A phenylalanine sat in the middle of this site, on a target strand that met both a helix and a strand of the binder. The target was putative fibrinogen C domain-containing protein 1 from the sea cucumber Stichopus japonicus, or possibly just one domain of it. All the structures here came from models, and the effects on binding were computed from those interfaces rather than measured.

Here was the target: MDFENVAGETYYVTYDEFRISDEWGDYFISSLGTFERSDETIPEWCSANEIFSNETCERTCEDPDTCISATSRTKSELCVCVGDYMRQQEQCIPLNQCNCYVADKGGVLMVGDFYVNSRCTRKSTCRNNQIIRASYQCNVHATCAERNGVRKCYCNQNYQGDGETCIHNCFVADIGSVLGEGHFYINSRCTRKSTCRNNRLVDETYQCSSHATCAERSGVRKCYCNTNYEGDGVTCTREVVPKDCHELYVSGTRSDGVYTIYPDGWQNGVQVYCEMESNGGGWTVFQRRSSASVDFYRGWSDYKNGFGNKNQDHWLGNKYIHSMTNQKTYKLRIDLRDSGSSSYYAVYSTFSINNEADKYRLSVGSHSGNTGE

And here was the starting design, a 64-residue minibinder: MSEWEKELKHIEELAPPLLLILVKGYESYYGKKVKNDKQALEALKKIMKDFDITLKFEKVEEEN

This is the structural model for those sequences.
């Protein structure tokens, strides 16, 4: 019959070890005078915690109520345990280290171990050489069973604990409740995240971005990116609000196409064609003409507001061009492509147009380019 | 009024930046100076006939 602790140690009892020969065991009688402190005449035969005694009794952990009496003991057998010490095997040990002998189990119950009856309603422990019996009861989420020779309450599947107490594997003490599968808890300081995954709590470190704040919103505590930042709160990047195609290019945009930009005065955005794949990228297109698909014979209102298709032939609109070319310093590029697919360009080092009251007057700087002079 | 004069007036009244930019493109490509409004309209007609045209701008890099 075997008992096993958490460390995997095995301990066991047998009927042969402690009861079969009790009726006929020899008693030893020895006389021990007062142990003399003097080193004069009598060698010390007794070990620590022993004294010489002429008493016929020595109490043992195995049989504490019965003295061993013998008329033919040797001198070494004249040493008995002092005070509350008891003989276990060949040593005198304190009473609180004595094992206990369990009649209904037929063996020894070691200090620190327990015995549980077949119904898990009573638990016996060993303390001070005495069996202490107490009521015992399985948790509602536990089952009375014997496993690897150890009978006790065992927590059911999905629970953990000692069997008297069983807690769900995804229980979070800080909130006093169980996390559902895939749900998480973040502590009040946003330094730890616990997730229930495959019926296990998985803990990991958690830390807000320097651009985020630990907060609870709509019942969810986590890191939230601050104003003007976006992300999951652990990583926050500045929101991109581009004023022109150049800012889109710097932020990582590399494909030609129509994009929304937010030039000064146009908070709701303006759609423009950006050239990203040629001439260094970042070019904001304000006019294209390659066919007669769009009529450029227009009035003031159309030139002010724009016309055509930003992906094709178009004029962006003087009101937008004015705002854009006055928010920064810009250079102008004119691309010319003939019927033979030859390309030609001119660049002006500065480019702007004035407001409507000044009839959108053009200003350009120094010329360069591949002229066909 | 000739057709020519109607076109010139239209461009002058309604599309000054387009006119001037395309004239500068014409002057750059053909190596010619445009000195008056009649020459400007002819330059505009010629450059629009001869080419597919794209006008665009980009930020000037700061020197610091």
């Amino acid at each position: 019959m075997d008992f096993e602790n958490v460390a995997g140690e095995t301990y066991y009892v047998t009927y042969d070890e402690f009861r079969i020969s009790d009726e006929w065991g020899d008693y030893f009688i020895s006389s021990l005078g007062t142990f003399e402190r003097s080193d004069e005449t009598i060698p010390e035969w007794c070990s620590a915690n022993e004294i010489f005694s002429n008493e016929t009794c020595e109490r043992t952990c195995e049989d504490p109520d019965t003295c061993i009496s013998a008329t033919s003991r040797t001198k070494s057998e004249l040493c008995v345990c002092v005070g509350d010490y008891m003989r276990q095997q060949e040593q005198c040990i304190p009473l609180n280290q004595c094992n206990c002998y369990v009649a209904d189990k037929g063996g020894v119950l070691m200090v620190g171990d327990f015995y549980v009856n077949s119904r898990c309603t009573r638990k016996s422990t060993c303390r001070n050489n005495q069996i202490i019996r107490a009521s015992y009861q399985c948790n509602v989420h536990a089952t009375c069973a014997e496993r690897n020779g150890v009978r006790k309450c065992y927590c059911n599947q999905n629970y953990q604990g000692d069997g008297e107490t069983c807690i769900h594997n995804c229980f979070v003490a800080d909130i006093g409740s169980v996390l559902g599968e895939g749900h998480f808890y973040i502590n009040s300081r946003c330094t730890r995240k616990s997730t229930c995954r495959n019926n296990r709590l998985v803990d990991e470190t958690y830390q807000c971005s320097s651009h985020a704040t630990c907060a609870e919103r709509s019942g969810v505590r986590k890191c939230y990116c601050n104003t003007n930042y976006e992300g999951d709160g652990v990583t926050c990047t500045r929101e991109v609000v581009p004023k022109d195609c150049h800012e889109l290019y710097v932020s990582g945009t590399r494909s030609d196409g129509v994009y929304t930009i937010y030039p000064d005065g146009w908070q709701n955005g303006v759609q423009v064609y950006c050239e990203m794949e040629s001439n260094g990228g970042g070019w904001t297109v304000f006019q294209r003409r390659s066919s007669a698909s769009v009529d450029f014979y227009r009035g003031w209102s159309d030139y002010k507001n724009g016309f055509g298709n930003k992906n094709q032939d178009h004029w962006l609109g003087n009101k937008y061009i004015h705002s854009m070319t006055n928010q920064k310093t810009y250079k102008l590029r004119i691309d010319l492509r003939d019927s033979g697919s030859s390309s030609y360009y001119a660049v002006y080092s500065t480019f702007s147009i004035n407001n409507e009251a000044d009839k959108y007057r053009l200003s350009v700087g120094s010329h360069s380019g591949n002229t066909g002079e | 009024m000739s057709e020519w004069e109607k076109e010139l007036k239209h461009i002058e009244e309604l599309a000054p930046p387009l006119l001037l930019i395309l004239v500068k493109g014409y002057e750059s490509y053909y190596g010619k100076k445009v000195k008056n409004d009649k020459q400007a309209l002819e330059a505009l007609k010629k450059i629009m006939k001869d080419f597919d045209i794209t006008l665009k701008f980009e930020k000037v890099e700061e020197e610091n």

That phenylalanine was Phe286. Residues numbered in the hundreds belong to the target, and those up to 64 belong to the binder. Each variant was built on the best design so far, the baseline, and compared with it.

F57R rendered the binder far less potent in the prediction. On the binder's strand, Phe57 had rested among Phe286, Met324, Tyr330 and Phe351, with a backbone hydrogen bond to Thr284. The arginine variant could not be placed with confidence, so its contacts were uncertain. Presumably a largely nonpolar pocket suited a ring much better than a charge. Phe57 stayed.

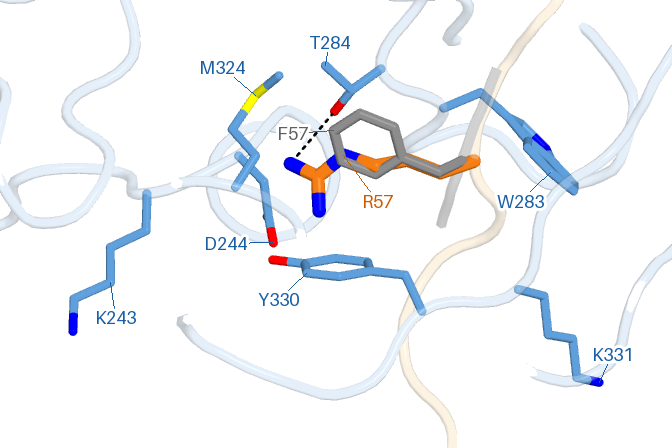
F57R, with the old side chain in gray, the new one in orange, and target residues including Thr284, Met324 and Tyr330 in blue. In every panel, a dashed line is a polar contact in that particular model; the text goes by what most predictions agree on, which may be fewer bonds.

P17V left the design a stronger predicted binder. Near the start of the second helix, proline had touched Tyr360. Valine kept that contact and also reached Trp315 and Ile353, while the binder's Met48 picked up Phe296. A small, branched hydrocarbon seemed to fill this hydrophobic corner more completely, and the variant became the baseline.

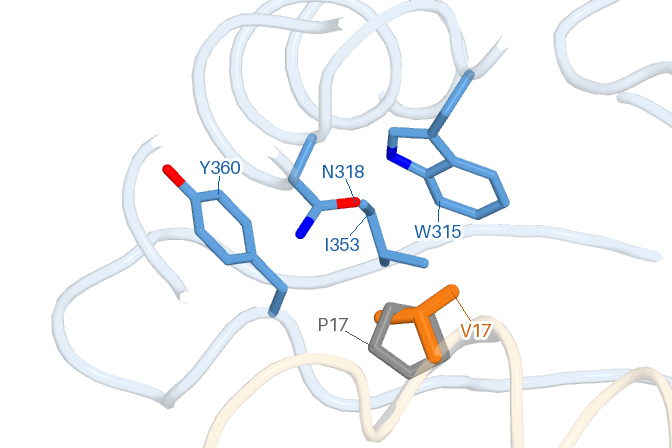
P17V beside the target's Trp315, Asn318, Ile353 and Tyr360.

Basically, Y29K pushed predicted binding sharply downward. Tyr29, farther along the second helix, had lain against Leu336, Tyr344 and Gly372, and lysine retained only Tyr344. The binder's Lys24 also lost Val364, although Leu14 and Phe51 gained contacts. A thin, charged chain was probably a poor substitute for a broad ring, and the tyrosine was kept.

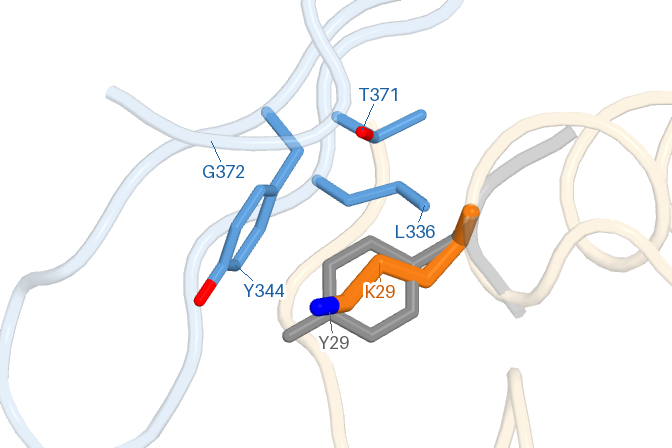
Y29K with the target's Leu336, Tyr344, Thr371 and Gly372.

E7S yielded a binder expected to grip the target less firmly than the baseline did. Glu7, in the first helix, had no consistent partner on the target, and serine only grazed Tyr297. The contacts did not explain the loss, and the mutation was dropped.

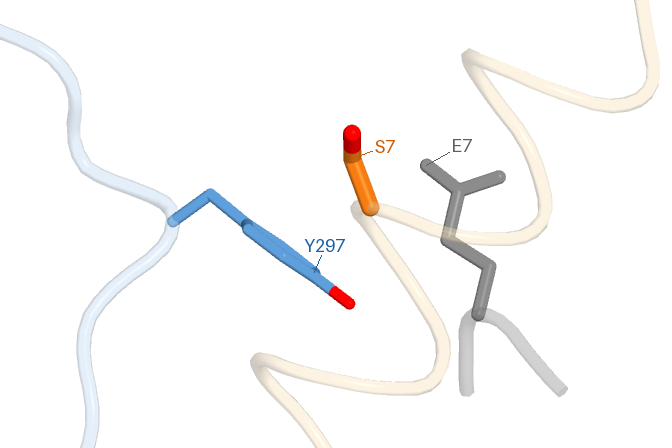
E7S near the target's Tyr297, with the old binder laid onto the new pose.

D52I was flagged as probably looser than the baseline in the model. At the start of the binder's strand, isoleucine preserved aspartate's contact with Ser290 and its backbone bond to Arg337, and added packing against that arginine. Elsewhere, though, Val17 lost Tyr360 and Lys24 lost its backbone hydrogen bond to Tyr348. Those losses, or removing a negative charge near an arginine, may have outweighed the gain. Asp52 remained.

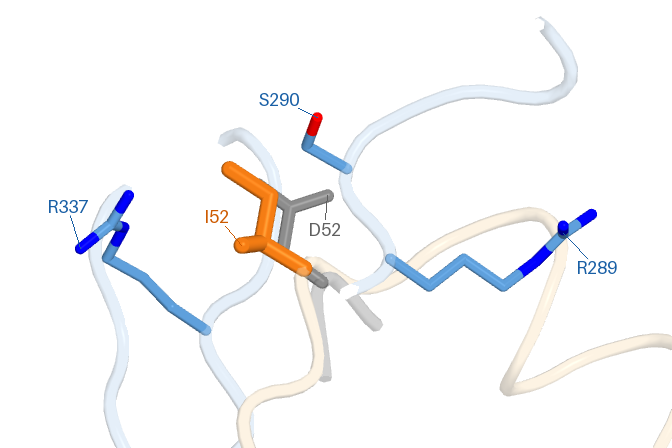
D52I alongside the target's Arg289, Ser290 and Arg337.

E58S rendered the binder neither more nor less potent, as computed. Glu58, on the strand, had hydrogen-bonded to His246 and leaned on Gly282, Trp283 and Lys331. Serine gave up His246 but bonded to the backbone of Gly282, keeping Trp283 and the backbone pairing with Lys331. Met48 also slipped off Phe296. It looked like an even trade, and the baseline stood.

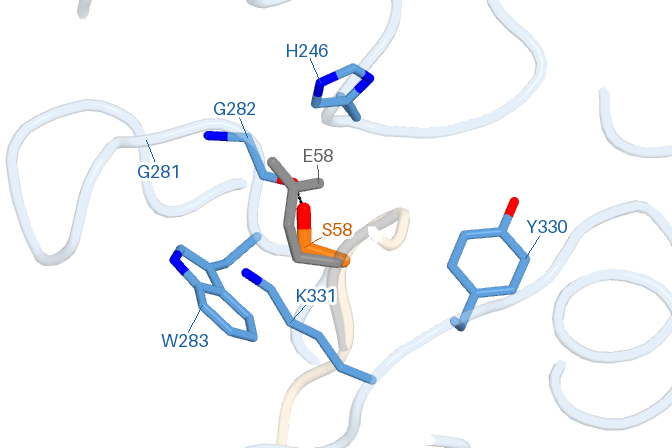
E58S among the target's His246, Gly282, Trp283 and Lys331.

A15S left the design about an equally good binder in the prediction. In the loop between the first two helices, either small side chain touched Tyr303, and the hydroxyl found no new partner. Leu14 lost Gly299 and Trp300, and Tyr29 lost Leu336, at no evident cost. Alanine was retained.

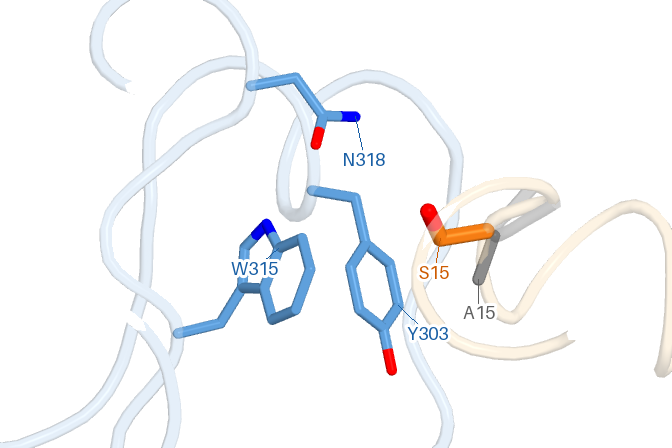
A15S with the target's Tyr303, Trp315 and Asn318.

Basically, V17Y drove computed binding a long way down. Tyrosine still met Trp315 and Ile353, exchanged Tyr360 for Leu362, and even hydrogen-bonded to Asn318. But along the same helix, Leu18 lost Tyr303, Ile21 lost Phe286, and Lys24 lost its bond to Tyr348. The likely reading was that a corner with room for valine could take a large ring only by displacing the helix. Val17 carried on.

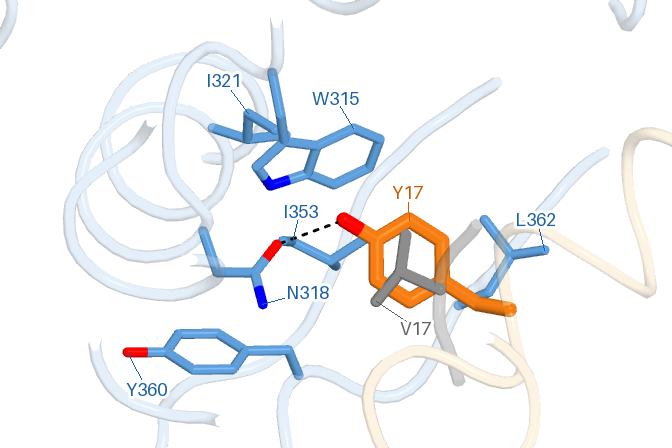
V17Y surrounded by the target's Trp315, Asn318, Ile353, Tyr360 and Leu362.

T54V yielded a binder predicted to grip about as firmly as the baseline. Threonine and valine have nearly the same shape, and both suit a strand. Each lay against Val285 and paired its backbone with Asp335, so the hydroxyl apparently mattered little. The mutation was not taken forward.

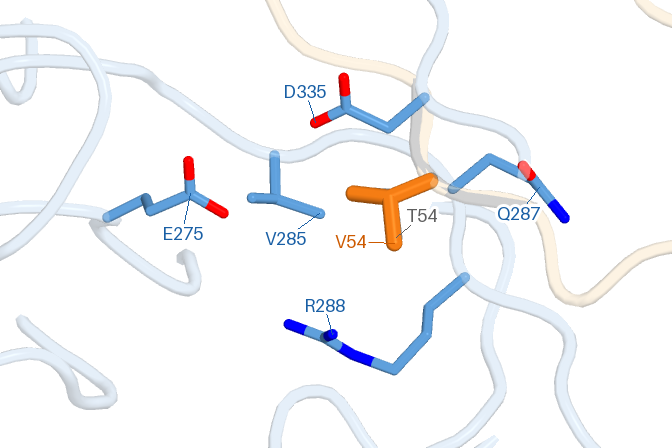
T54V near the target's Val285, Gln287 and Asp335.

L14N was flagged as probably much tighter than the baseline in the model. At the end of the first helix, leucine had rested on Arg298, Gly299 and Trp300. Asparagine let go of Arg298, kept the others, and hydrogen-bonded to the backbone of Trp300. Nearby, the binder's His10 gained a bond to the backbone of Arg298, and Ile11 reached Tyr297. Exposed backbone offers polar groups that an amide can satisfy and leucine cannot, which plausibly seated the helix better. This became the baseline, now carrying L14N+P17V.

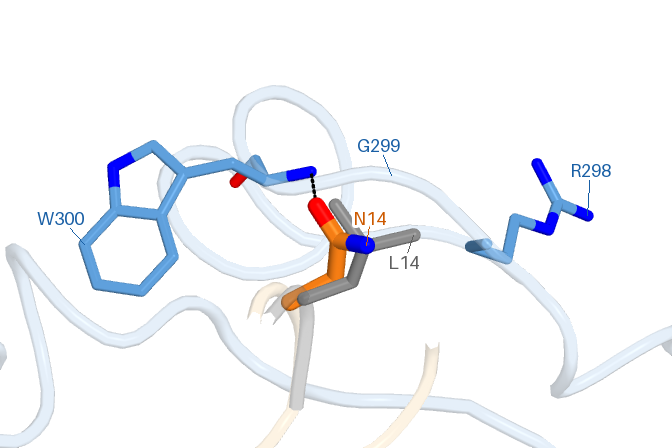
L14N against the target's Arg298, Gly299 and Trp300.

L55V rendered the binder's predicted potency essentially unchanged. Like leucine, valine at this strand position touched Phe286, Gln287 and Ile334 and maintained the backbone pairing. Leu18 gained Gln287, while Ile21 lost Leu332 and Phe351. A smaller hydrophobic residue seemed acceptable, but Leu55 stayed.

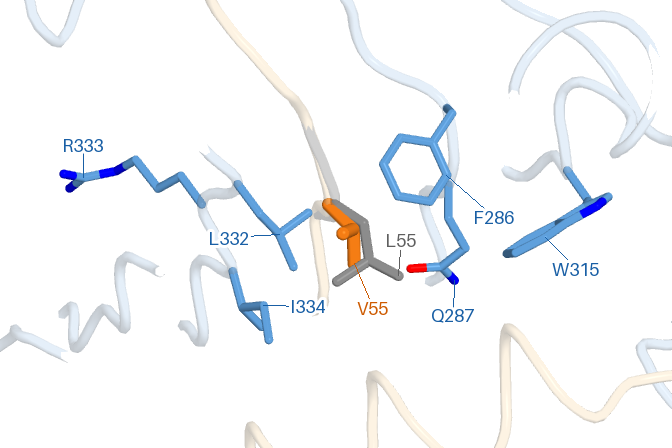
L55V with the target's Phe286, Gln287, Leu332 and Ile334.

E58S, made this time on the baseline containing Asn14, left an equally good predicted binder. Serine again exchanged the His246 hydrogen bond for one to the Gly282 backbone and stayed paired with Lys331. The binder's Ser28 lost its hold on Tyr344 without an apparent penalty. The baseline did not change.

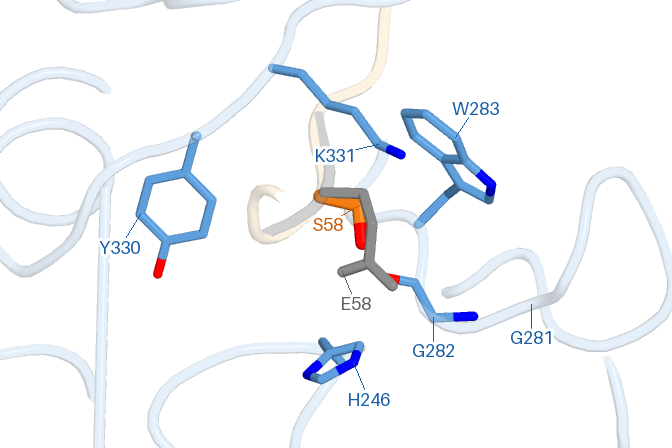
E58S beside the target's His246, Gly282, Trp283 and Lys331.

Basically, L55K pushed modelled binding steeply downward. Lysine kept leucine's partners and added a hydrogen bond to Gln287, but it put a charge beside Phe286 and Ile334. Burying that charge probably cost more than the bond returned. The helices also lost contacts, Ile11 with Tyr297, Pro16 with Trp300 and Val17 with Tyr360, and the variant was set aside.

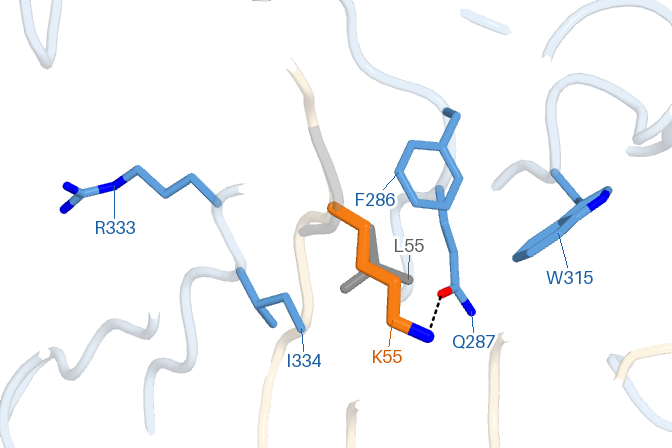
L55K among the target's Phe286, Gln287, Trp315 and Ile334.

G25L yielded a binder computed to hold the target less firmly than the baseline did. Gly25, in the second helix, had only brushed Ile334, Leu336 and Tyr348. Leucine pressed against Ile334 and Leu336, and Ser28 and Tyr29 reached Thr371. However, Ile21 lost Ile334 and Phe351, and Lys24 lost its bond to Tyr348. The added bulk may have propped the helix away from the surface, and glycine was kept.

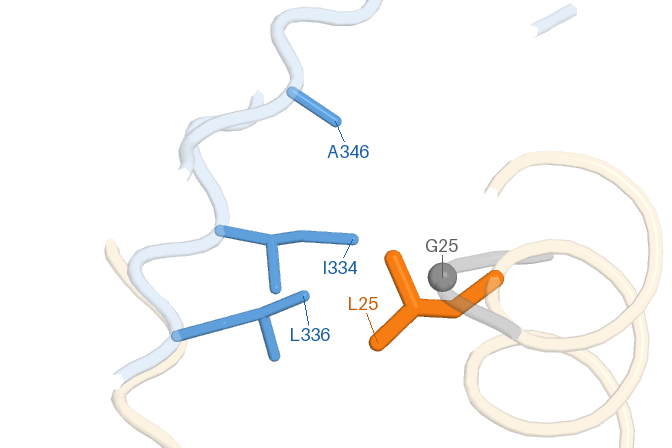
G25L facing the target's Ile334, Leu336 and Ala346.

E58F was flagged as probably indistinguishable from the baseline in predicted binding. The ring lost glutamate's hydrogen bond to His246 but had the same neighbours and the same backbone bond to Lys331. With glutamate, serine and phenylalanine all faring alike, the backbone seemed to matter more here than the side chain. Glu58 remained.

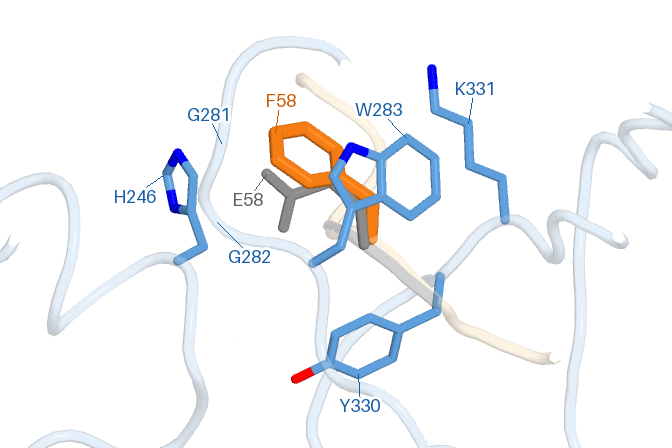
E58F near the target's His246, Gly282, Trp283 and Lys331.

L55I left the design an equally good binder, by prediction. Isoleucine preserved the backbone pairing and the packing against Phe286, Gln287 and Ile334. Leu18 gained Gln287 and Phe296, and Tyr29 gained a backbone bond to Gly372, while Ile21 lost Phe351. Taken with valine and lysine, this suggested that nonpolar character counted for more than exact shape. Leucine stayed in place.

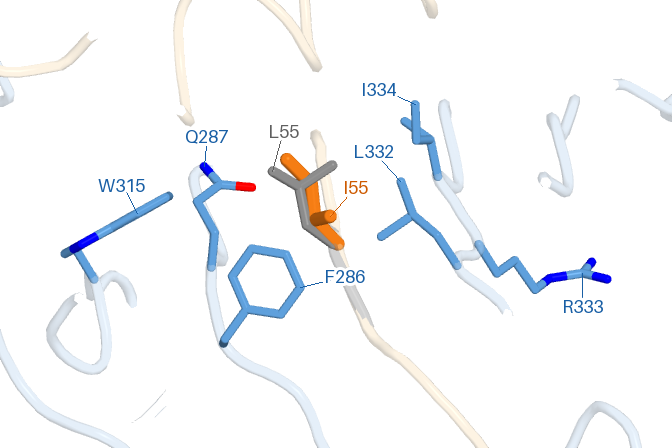
L55I alongside the target's Phe286, Gln287 and Ile334.

Basically, I21M pushed expected binding downward. From the second helix, Ile21 had reached into a hydrophobic cluster of Phe286, Leu332, Ile334, Phe351 and Leu362. Methionine lost Phe286 and Ile334, and the binder's Ile11 came off Tyr297. A flexible, unbranched chain apparently filled the space less well, and the mutation was dropped.

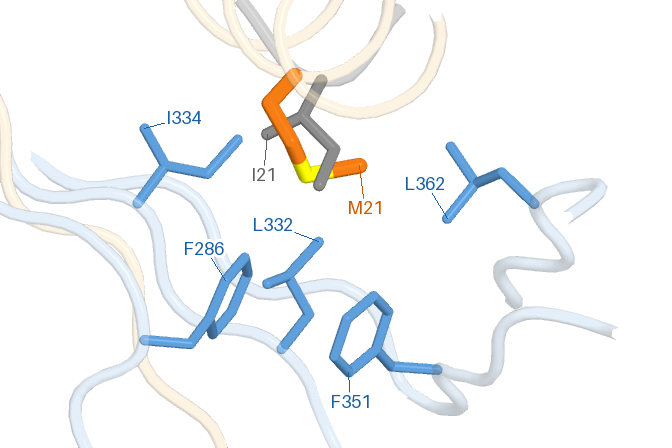
I21M amid the target's Phe286, Leu332, Ile334, Phe351 and Leu362.

So the best design overall carried L14N+P17V. It was predicted to bind far better than the start, and its interface was modelled with confidence.

Here was its sequence: MSEWEKELKHIEENAPVLLLILVKGYESYYGKKVKNDKQALEALKKIMKDFDITLKFEKVEEEN

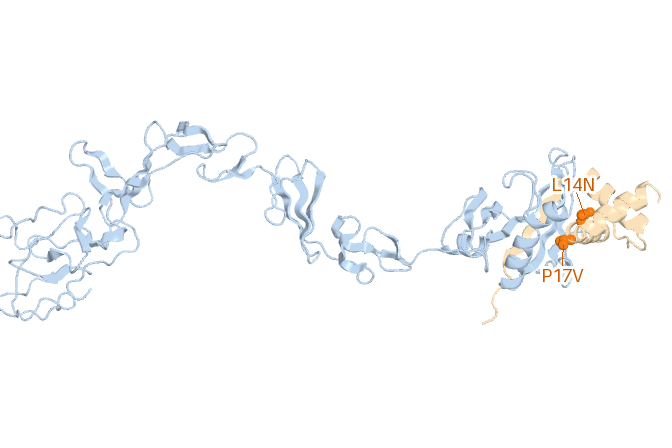
The whole final complex, with the target in pale blue, the binder in pale orange, and the side chains changed by L14N+P17V as orange spheres.

What, then, did this target want from a binder? The predictions favored a strand, roughly binder positions 52 to 58, paired backbone to backbone with the target and presenting an aliphatic residue at 55 and phenylalanine at 57. Beside it, they favored a closely fitted helix with valine at 17, isoleucine at 21, glycine at 25 and tyrosine at 29. At 14, they preferred asparagine, whose amide could bond to the target's backbone. Positions 15, 54 and 58 tolerated the substitutions tried, while the acidic residues at 7 and 52 did better than their replacements, for less clear reasons. The things to avoid were positive charge at 29, 55 or 57, large side chains at 17 or 25, and the loss of branching at 21.